Designing a minibinder against an LprI-like protein

The target is a protein from Azospirillaceae that contains a lysozyme inhibitor LprI-like N-terminal domain. The sequence shown may be only one domain of it.

Target sequence: MSGARKEPNMRCLSAMMLVILFGITPAYADDCENAVDQAAMNTCAAEAYAQADKQLNERYKEVMATLDPARQDALKQAQRDWIKYRDSHCKAEAAAVQGGTMYGAVLNACLAETTKDRVEKLK

Starting binder, 94 residues: MSSNERKKEIVKEMEEVYNEFVDKIDDFPGFKEQAEAVAELLDDMIKLASIPDPKKRGLRIIQQNIRFHGGGGPEELRELAEEFDELIDEYLEA

Structure prediction before any mutation:
Amino acid sequence: MSGARKEPNMRCLSAMMLVILFGITPAYADDCENAVDQAAMNTCAAEAYAQADKQLNERYKEVMATLDPARQDALKQAQRDWIKYRDSHCKAEAAAVQGGTMYGAVLNACLAETTKDRVEKLK
Amino acid sequence: MSSNERKKEIVKEMEEVYNEFVDKIDDFPGFKEQAEAVAELLDDMIKLASIPDPKKRGLRIIQQNIRFHGGGGPEELRELAEEFDELIDEYLEA
């Protein structure tokens, strides 16, 4: 009965005794495994989006720095259009659960995942 | 069978488990409010899983809510929530 779903016991051990390089451990807020209630899950989703947006801004600046002015202008317009698409697409997805308690978390999760995918495509 | 056909089949199974869960809520009046909250999460999962190509992150967040809230209460309701959770895993892997 107690083994119905495998718990990843290795996480507990690493967190308890070997918090050696606390500042080096990557923040994995984007998987929300440690969220313990709905408010924490909503916060985690919002933080995942904020982190993805930060990564996107950094990648955008990096790519812009490699481009001539005409290509910079083209990328700037493409990015504006993409942001508009992202916002509309994620609102449409979250509309499936509109009026429910999960609306905000679903919206932010979509924004986070879609933004992360864009970061990978801007290379 | 295509991934999309398999996912639709899993959603139908989710609906069946959801209906059984809801039907049993009145059997446990001392847990009714909490059971209704779990049922709302199951319904949200079905709704999101039914749109075309939903983002996995949103599905996983609802799954975590189901796990958090569905682990308490009468064994009969807990077992249905676990069955539903297994269907979510199947959907994500399809």

The site is mostly helical, with short loops. It spans the target's C32 to M41 and parts of H89 to D117, mixing nonpolar side chains with acidic and polar ones. The binder faces it with its second and third helices and the loop between them. All structures and effects on binding here come from computation, and none has been measured. Each design is built from the best design so far and compared with it.

What happens if we swap N to M at position 65, in the binder's third helix?

Result: Predicted binding is stronger. N65 lay against the target's M41 and M102, and M65 keeps both while also reaching D37 and Q38. The binder's I61 now meets the target's M41 too. A long, flexible, nonpolar side chain probably suits these methionines better than a short amide does. M65 is carried forward.

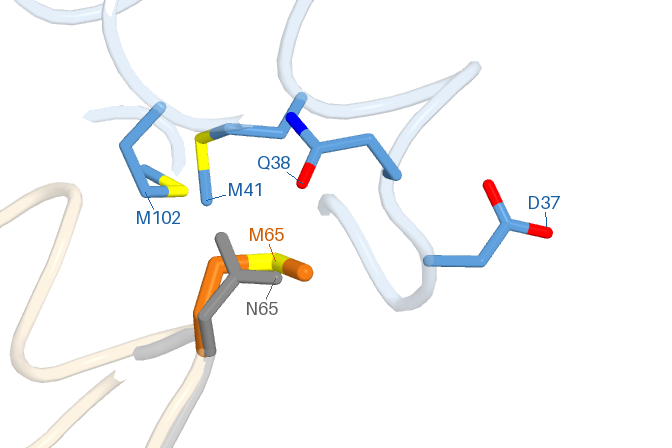
N to M at position 65 beside the target's D37, Q38, M41 and M102, with the old side chain gray, the new one orange and target residues blue. The close-ups each come from a single predicted structure, whose polar contacts are dashed; the text follows the consensus of the predictions, so the two can differ.

What about I to P at position 61 together with F to Y at position 68, both in the third helix?

Result: Predicted binding is far weaker, and neither swap is kept. P61 adds the target's A105 and A109 to its contact with M41, and Y68 stays by V36 while hydrogen bonding to the E33 backbone. However, the binder's K55 loses its backbone hydrogen bond to the target's E93 and its contact with C110. Proline tends to disrupt helices, which makes it a suspect, but the swaps are not tested separately.

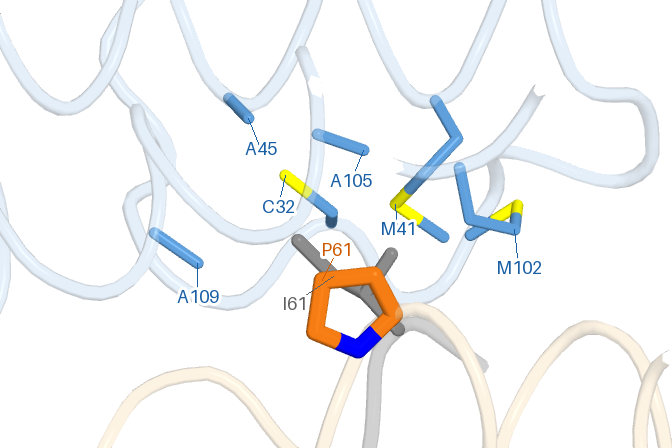
I to P at position 61, with the target's C32, M41, A45, M102, A105 and A109.

Does D to E at position 53, in the binder's loop, make a difference?

Result: Predicted binding is about the same. Both acids only graze the target's E93, so the extra length has little to act on. D53 stays.

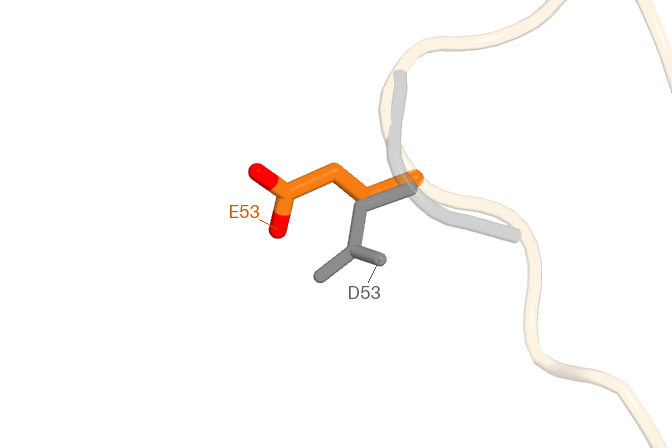
D to E at position 53, with no target residue close enough to draw.

How does the design respond to R to A at position 57, early in the third helix?

Result: The swap gives stronger predicted binding. R57 made a salt bridge and a backbone-directed hydrogen bond with the target's D30, but it also sat near the like charge of K116. A57 gives up D30 while keeping contact with A109 and the backbone hydrogen bond to E113. Relief from repulsion may outweigh the lost salt bridge. A57 is kept.

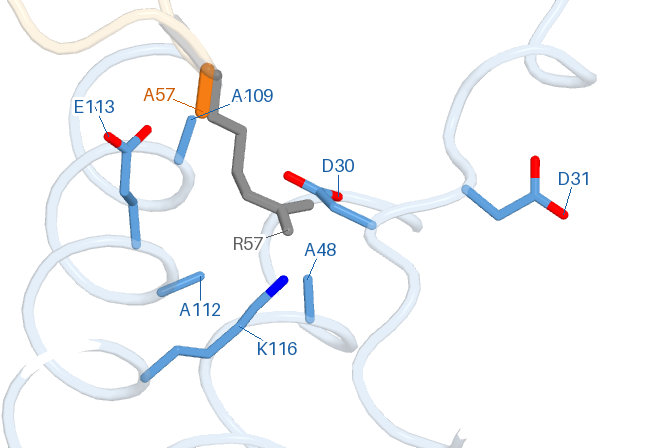
R to A at position 57, among target residues including D30, A109, E113 and K116.

Suppose we swap D to N at position 44, in the second helix?

Result: Predicted binding weakens. The side chain loses its charge but keeps nearly the same shape, and both versions rest against the target's V97. The contacts do not explain the drop, and D44 remains.

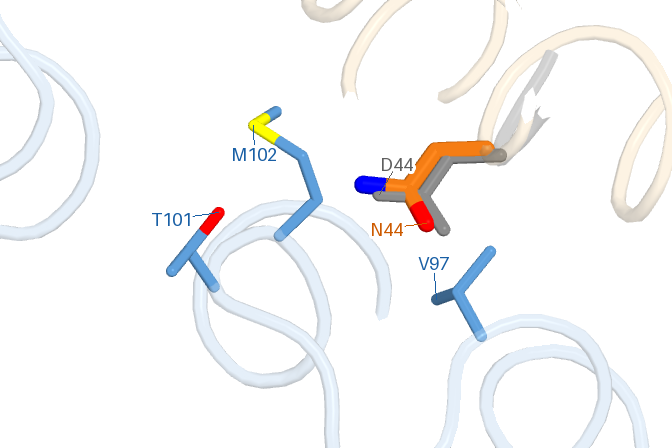
D to N at position 44, near the target's V97, T101 and M102.

What follows from P to K at position 54, in the loop?

Result: This design has weaker predicted binding. K54 lies against the target's E93, which P54 only brushed, but the binder shifts its pose. Its I51 gains the target's A96, while its K55 loses close packing with E93. The rigid proline may help hold the loop in place, and it stays.

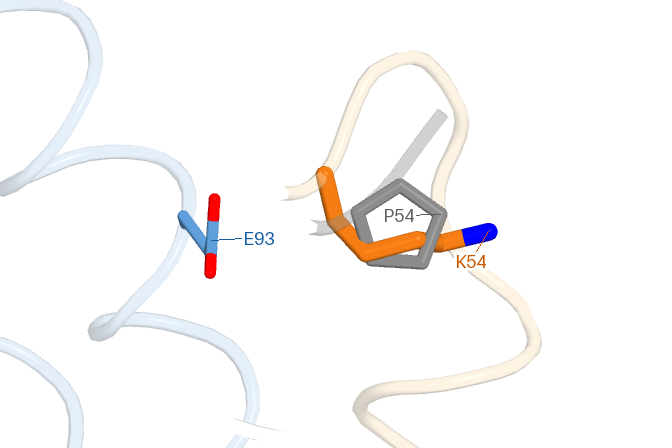
P to K at position 54 beside the target's E93, with the old binder laid onto the new pose.

Now take A to R at position 37 with D to S at position 44, both in the second helix. What do they do?

Result: Together they strengthen predicted binding. A37 had no steady contact, whereas R37 hydrogen bonds to the target's Q38 and T101. The binder's E40 also engages T101, bonding to both its side chain and its backbone. S44 only skims the target's V97 and M102. The new polar network is a plausible cause, though neither swap is isolated. Both are carried forward.

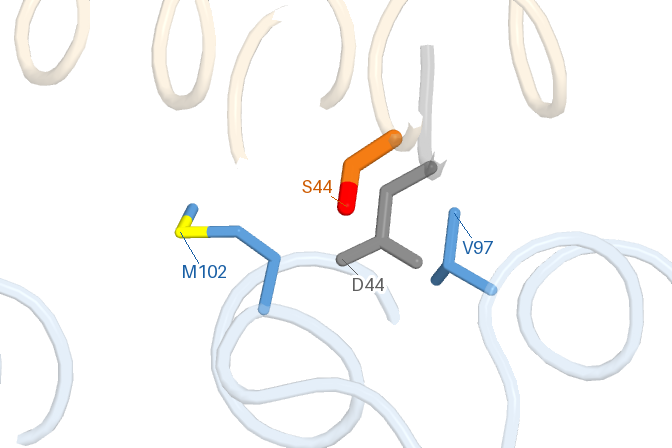
D to S at position 44, with the target's V97 and M102.

What do you expect from E to L at position 36, in the second helix, with I to A at position 61?

Result: Predicted binding is stronger, and both swaps are kept. Position 36 has no steady target contact before or after. I61 touched the target's C32, M41 and A109, while A61 touches only M41, and the binder's M65 gains the target's A35. A smaller side chain may let the helix settle better, but L36 could contribute indirectly.

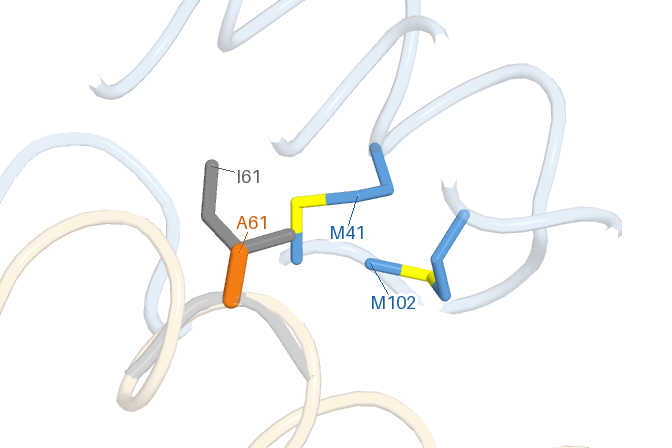
I to A at position 61 near the target's M41 and M102, with the old binder laid onto the new pose.

Does the branching of a loop side chain matter, as in I to L at position 51?

Result: There is little change in predicted binding. L51 keeps the contact with the target's E93 and adds A96, and the binder's S44 moves against the target's V97. Either nonpolar shape seems acceptable here. I51 is retained.

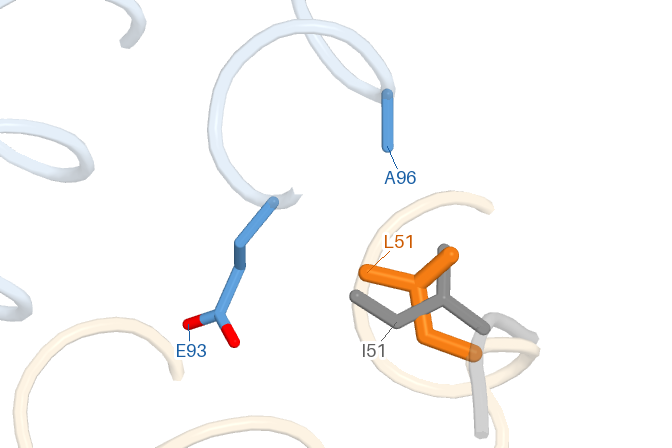
I to L at position 51, beside the target's E93 and A96.

And I to R at position 51, combined with Q to R at position 64 in the third helix?

Result: Predicted binding comes out weaker, so both are dropped. R51 hydrogen bonds to the backbone of the target's A92 and lies along E93 and A96. R64 touches the target's C32, E33 and M41 but lacks the hydrogen bonds Q64 made to the E33 and A35 backbones. The binder's M65 also loses A35. Those losses may matter most, although the blame cannot be divided.

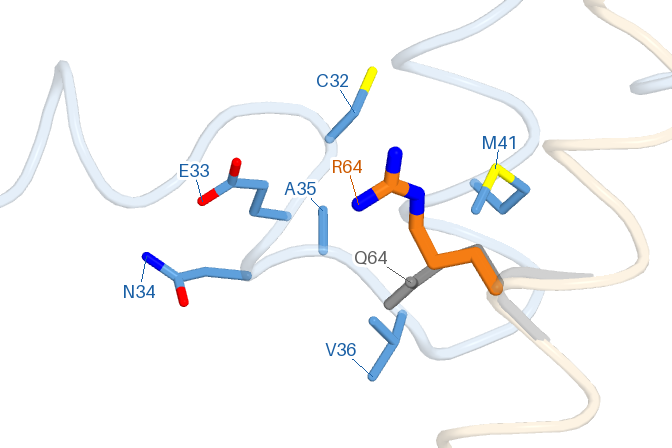
Q to R at position 64, with the target's C32 through V36 and M41.

What does F to A at position 68 do?

Result: It makes predicted binding stronger. The ring lay against the target's V36, and alanine's methyl group still reaches that residue. An aromatic ring is apparently unnecessary at this edge, though the contacts do not show why removing it helps. A68 joins the best design so far.

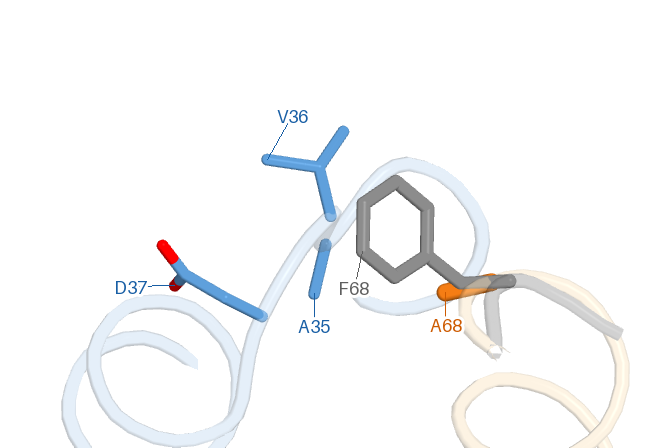
F to A at position 68, next to the target's A35, V36 and D37.

Consider E to R at position 40, in the second helix, with R to N at position 60, in the third. How do they fare?

Result: Predicted binding is weaker, and neither is kept. E40 was hydrogen bonded to the target's T101, but R40 finds no steady partner. The binder's R37 also loses the target's Q38 and T101. Position 60 has no steady contact in either form, so suspicion falls on position 40, though this design alone cannot settle it.

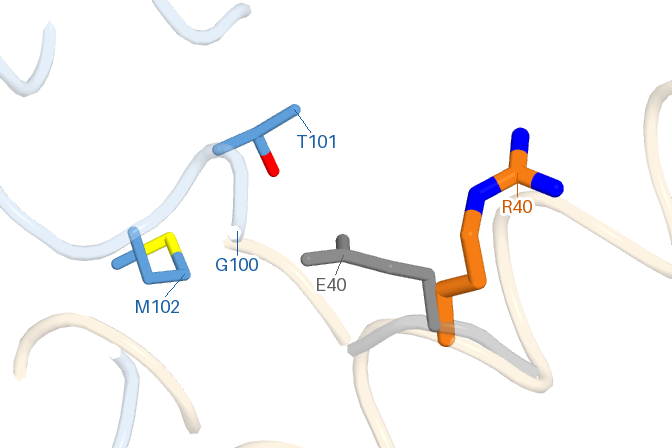
E to R at position 40, facing the target's G100, T101 and M102.

With the binder as it now stands, what does D to E at position 53 do?

Result: Predicted binding is again essentially unchanged. Either side chain makes only glancing contact with the target's E93, and D53 stays.

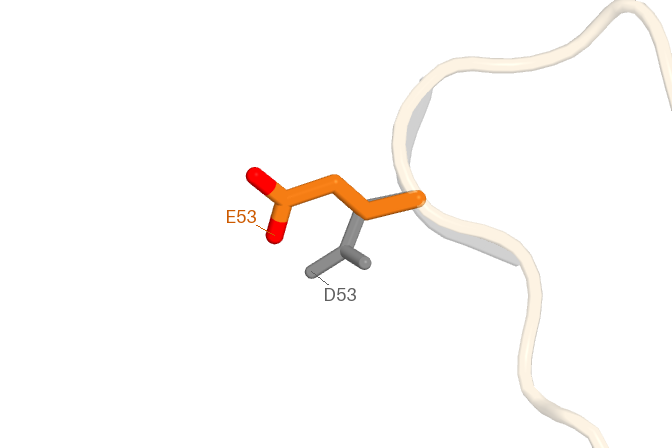
D to E at position 53, where no target residue is near enough to be shown.

What if the only swap is E to K at position 40?

Result: The design is weaker in predicted binding. K40 loses the target's T101, and the binder's R37 again lets go of Q38 and T101. This time position 40 is isolated. Glutamate can accept hydrogen bonds where lysine cannot, and its negative charge may also steady R37, about one helical turn away. E40 is retained.

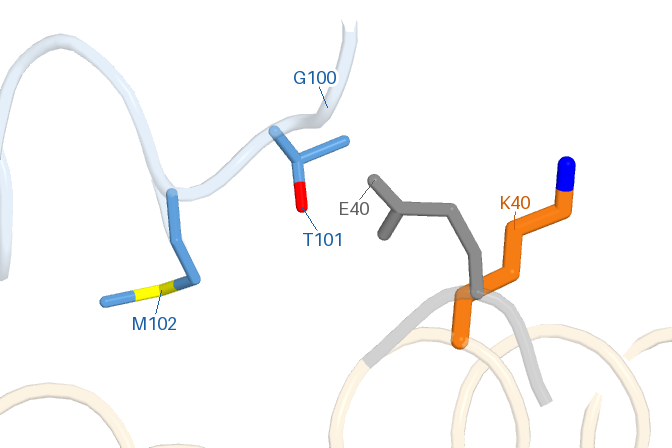
E to K at position 40, with the target's G100, T101 and M102.

How about I to F at position 62, in the third helix?

Result: Predicted binding becomes far weaker. F62 keeps isoleucine's contacts with the target's M102 and V106 and adds V97. But the binder's R37 loses the target's T101, and E40 loses its bond to that residue's backbone. The ring is probably too bulky for this spot and disturbs the neighboring network. I62 stays.

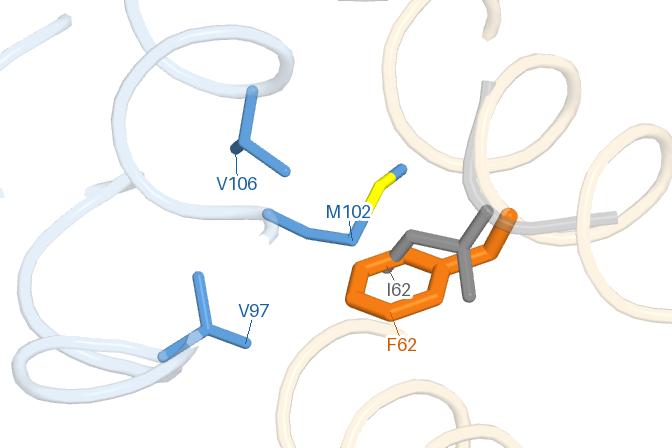
I to F at position 62, against the target's V97, M102 and V106.

What is the effect of M to A at position 65?

Result: Weaker binding is predicted. A65 still touches the target's M41 and M102 but no longer reaches A35 or D37, and the binder's R37 loses the target's Q38 and T101. Methionine has now outdone both asparagine and alanine, which suggests that its reach matters. M65 remains.

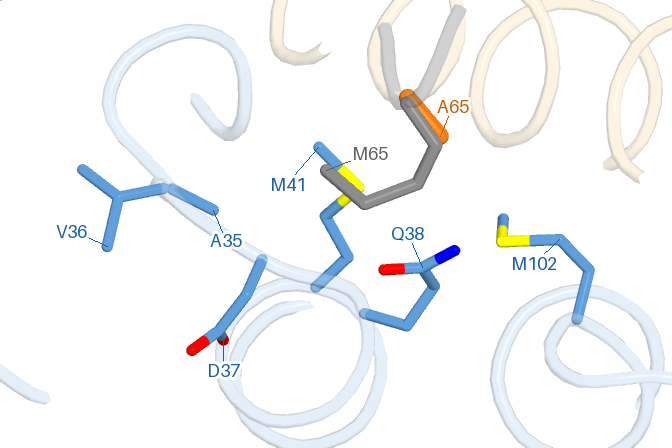
M to A at position 65, with the target's A35 through Q38, M41 and M102.

Would K to R at position 56, at the start of the third helix, change anything?

Result: Predicted binding holds about level. Both residues hydrogen bond to the target's E113 through the binder's backbone, which either can supply. K56 is left in place.

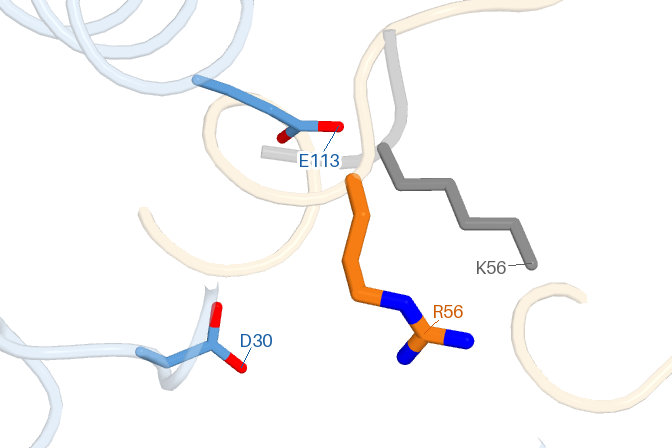
K to R at position 56, near the target's D30 and E113.

What comes of E to L at position 40 together with A to M at position 61?

Result: The pair weakens predicted binding and is not kept. M61 extends beyond the target's M41 to A45, A105 and A109, and the pose shifts. L40 cannot hydrogen bond through its side chain and loses the target's T101, while the binder's R37 loses Q38 and T101. This echoes the other replacements of E40, so we cannot tell whether M61 does harm itself.

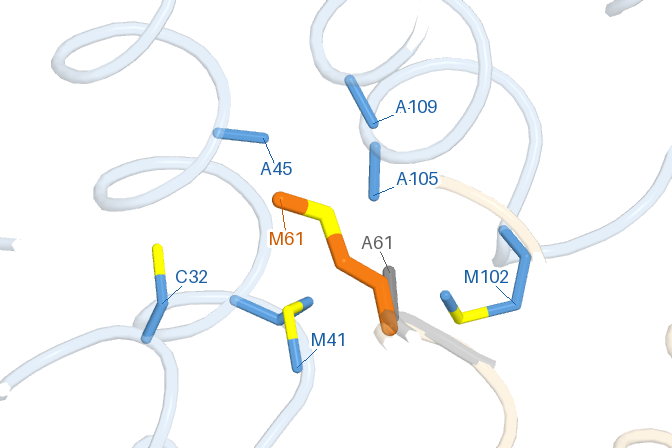
A to M at position 61, with the target's C32, M41, A45, M102, A105 and A109.

The best design overall is the one reached with F to A at position 68, carrying L36, R37, S44, A57, A61, M65 and A68. Its predicted binding is far stronger than that of the starting binder, and its interface is modelled with confidence.

Final sequence: MSSNERKKEIVKEMEEVYNEFVDKIDDFPGFKEQALRVAELLDSMIKLASIPDPKKAGLRAIQQMIRAHGGGGPEELRELAEEFDELIDEYLEA

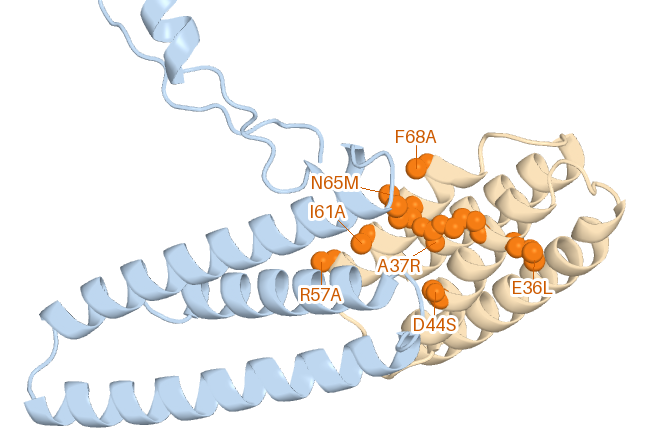
The whole final complex, with the target pale blue, the binder pale orange and the side chains that differ from the start as orange spheres.

So what does this target want? The predictions favor a nonpolar center over its M41, M102 and V106, supplied by the binder's L41, L48, I62 and M65. Position 65 does best with methionine's length, and position 62 with isoleucine rather than a ring. Beside that center, they favor an acid at binder position 40 to engage the target's T101, accompanied by R37. The binder's Q64 bonds to the target's backbone at E33 and A35, and the backbone of binder positions 55 to 57 holds the target's E93 and E113.

Alanine is favored at binder positions 57 and 68, and possibly at 61, while the conservative swaps at 51, 53 and 56 matter little. The predictions argue against a positive or nonpolar replacement for E40, extra bulk at 62, lysine in place of P54 and, less certainly, proline at 61. They also caution against prizing a new contact when it costs the hydrogen bonds nearby.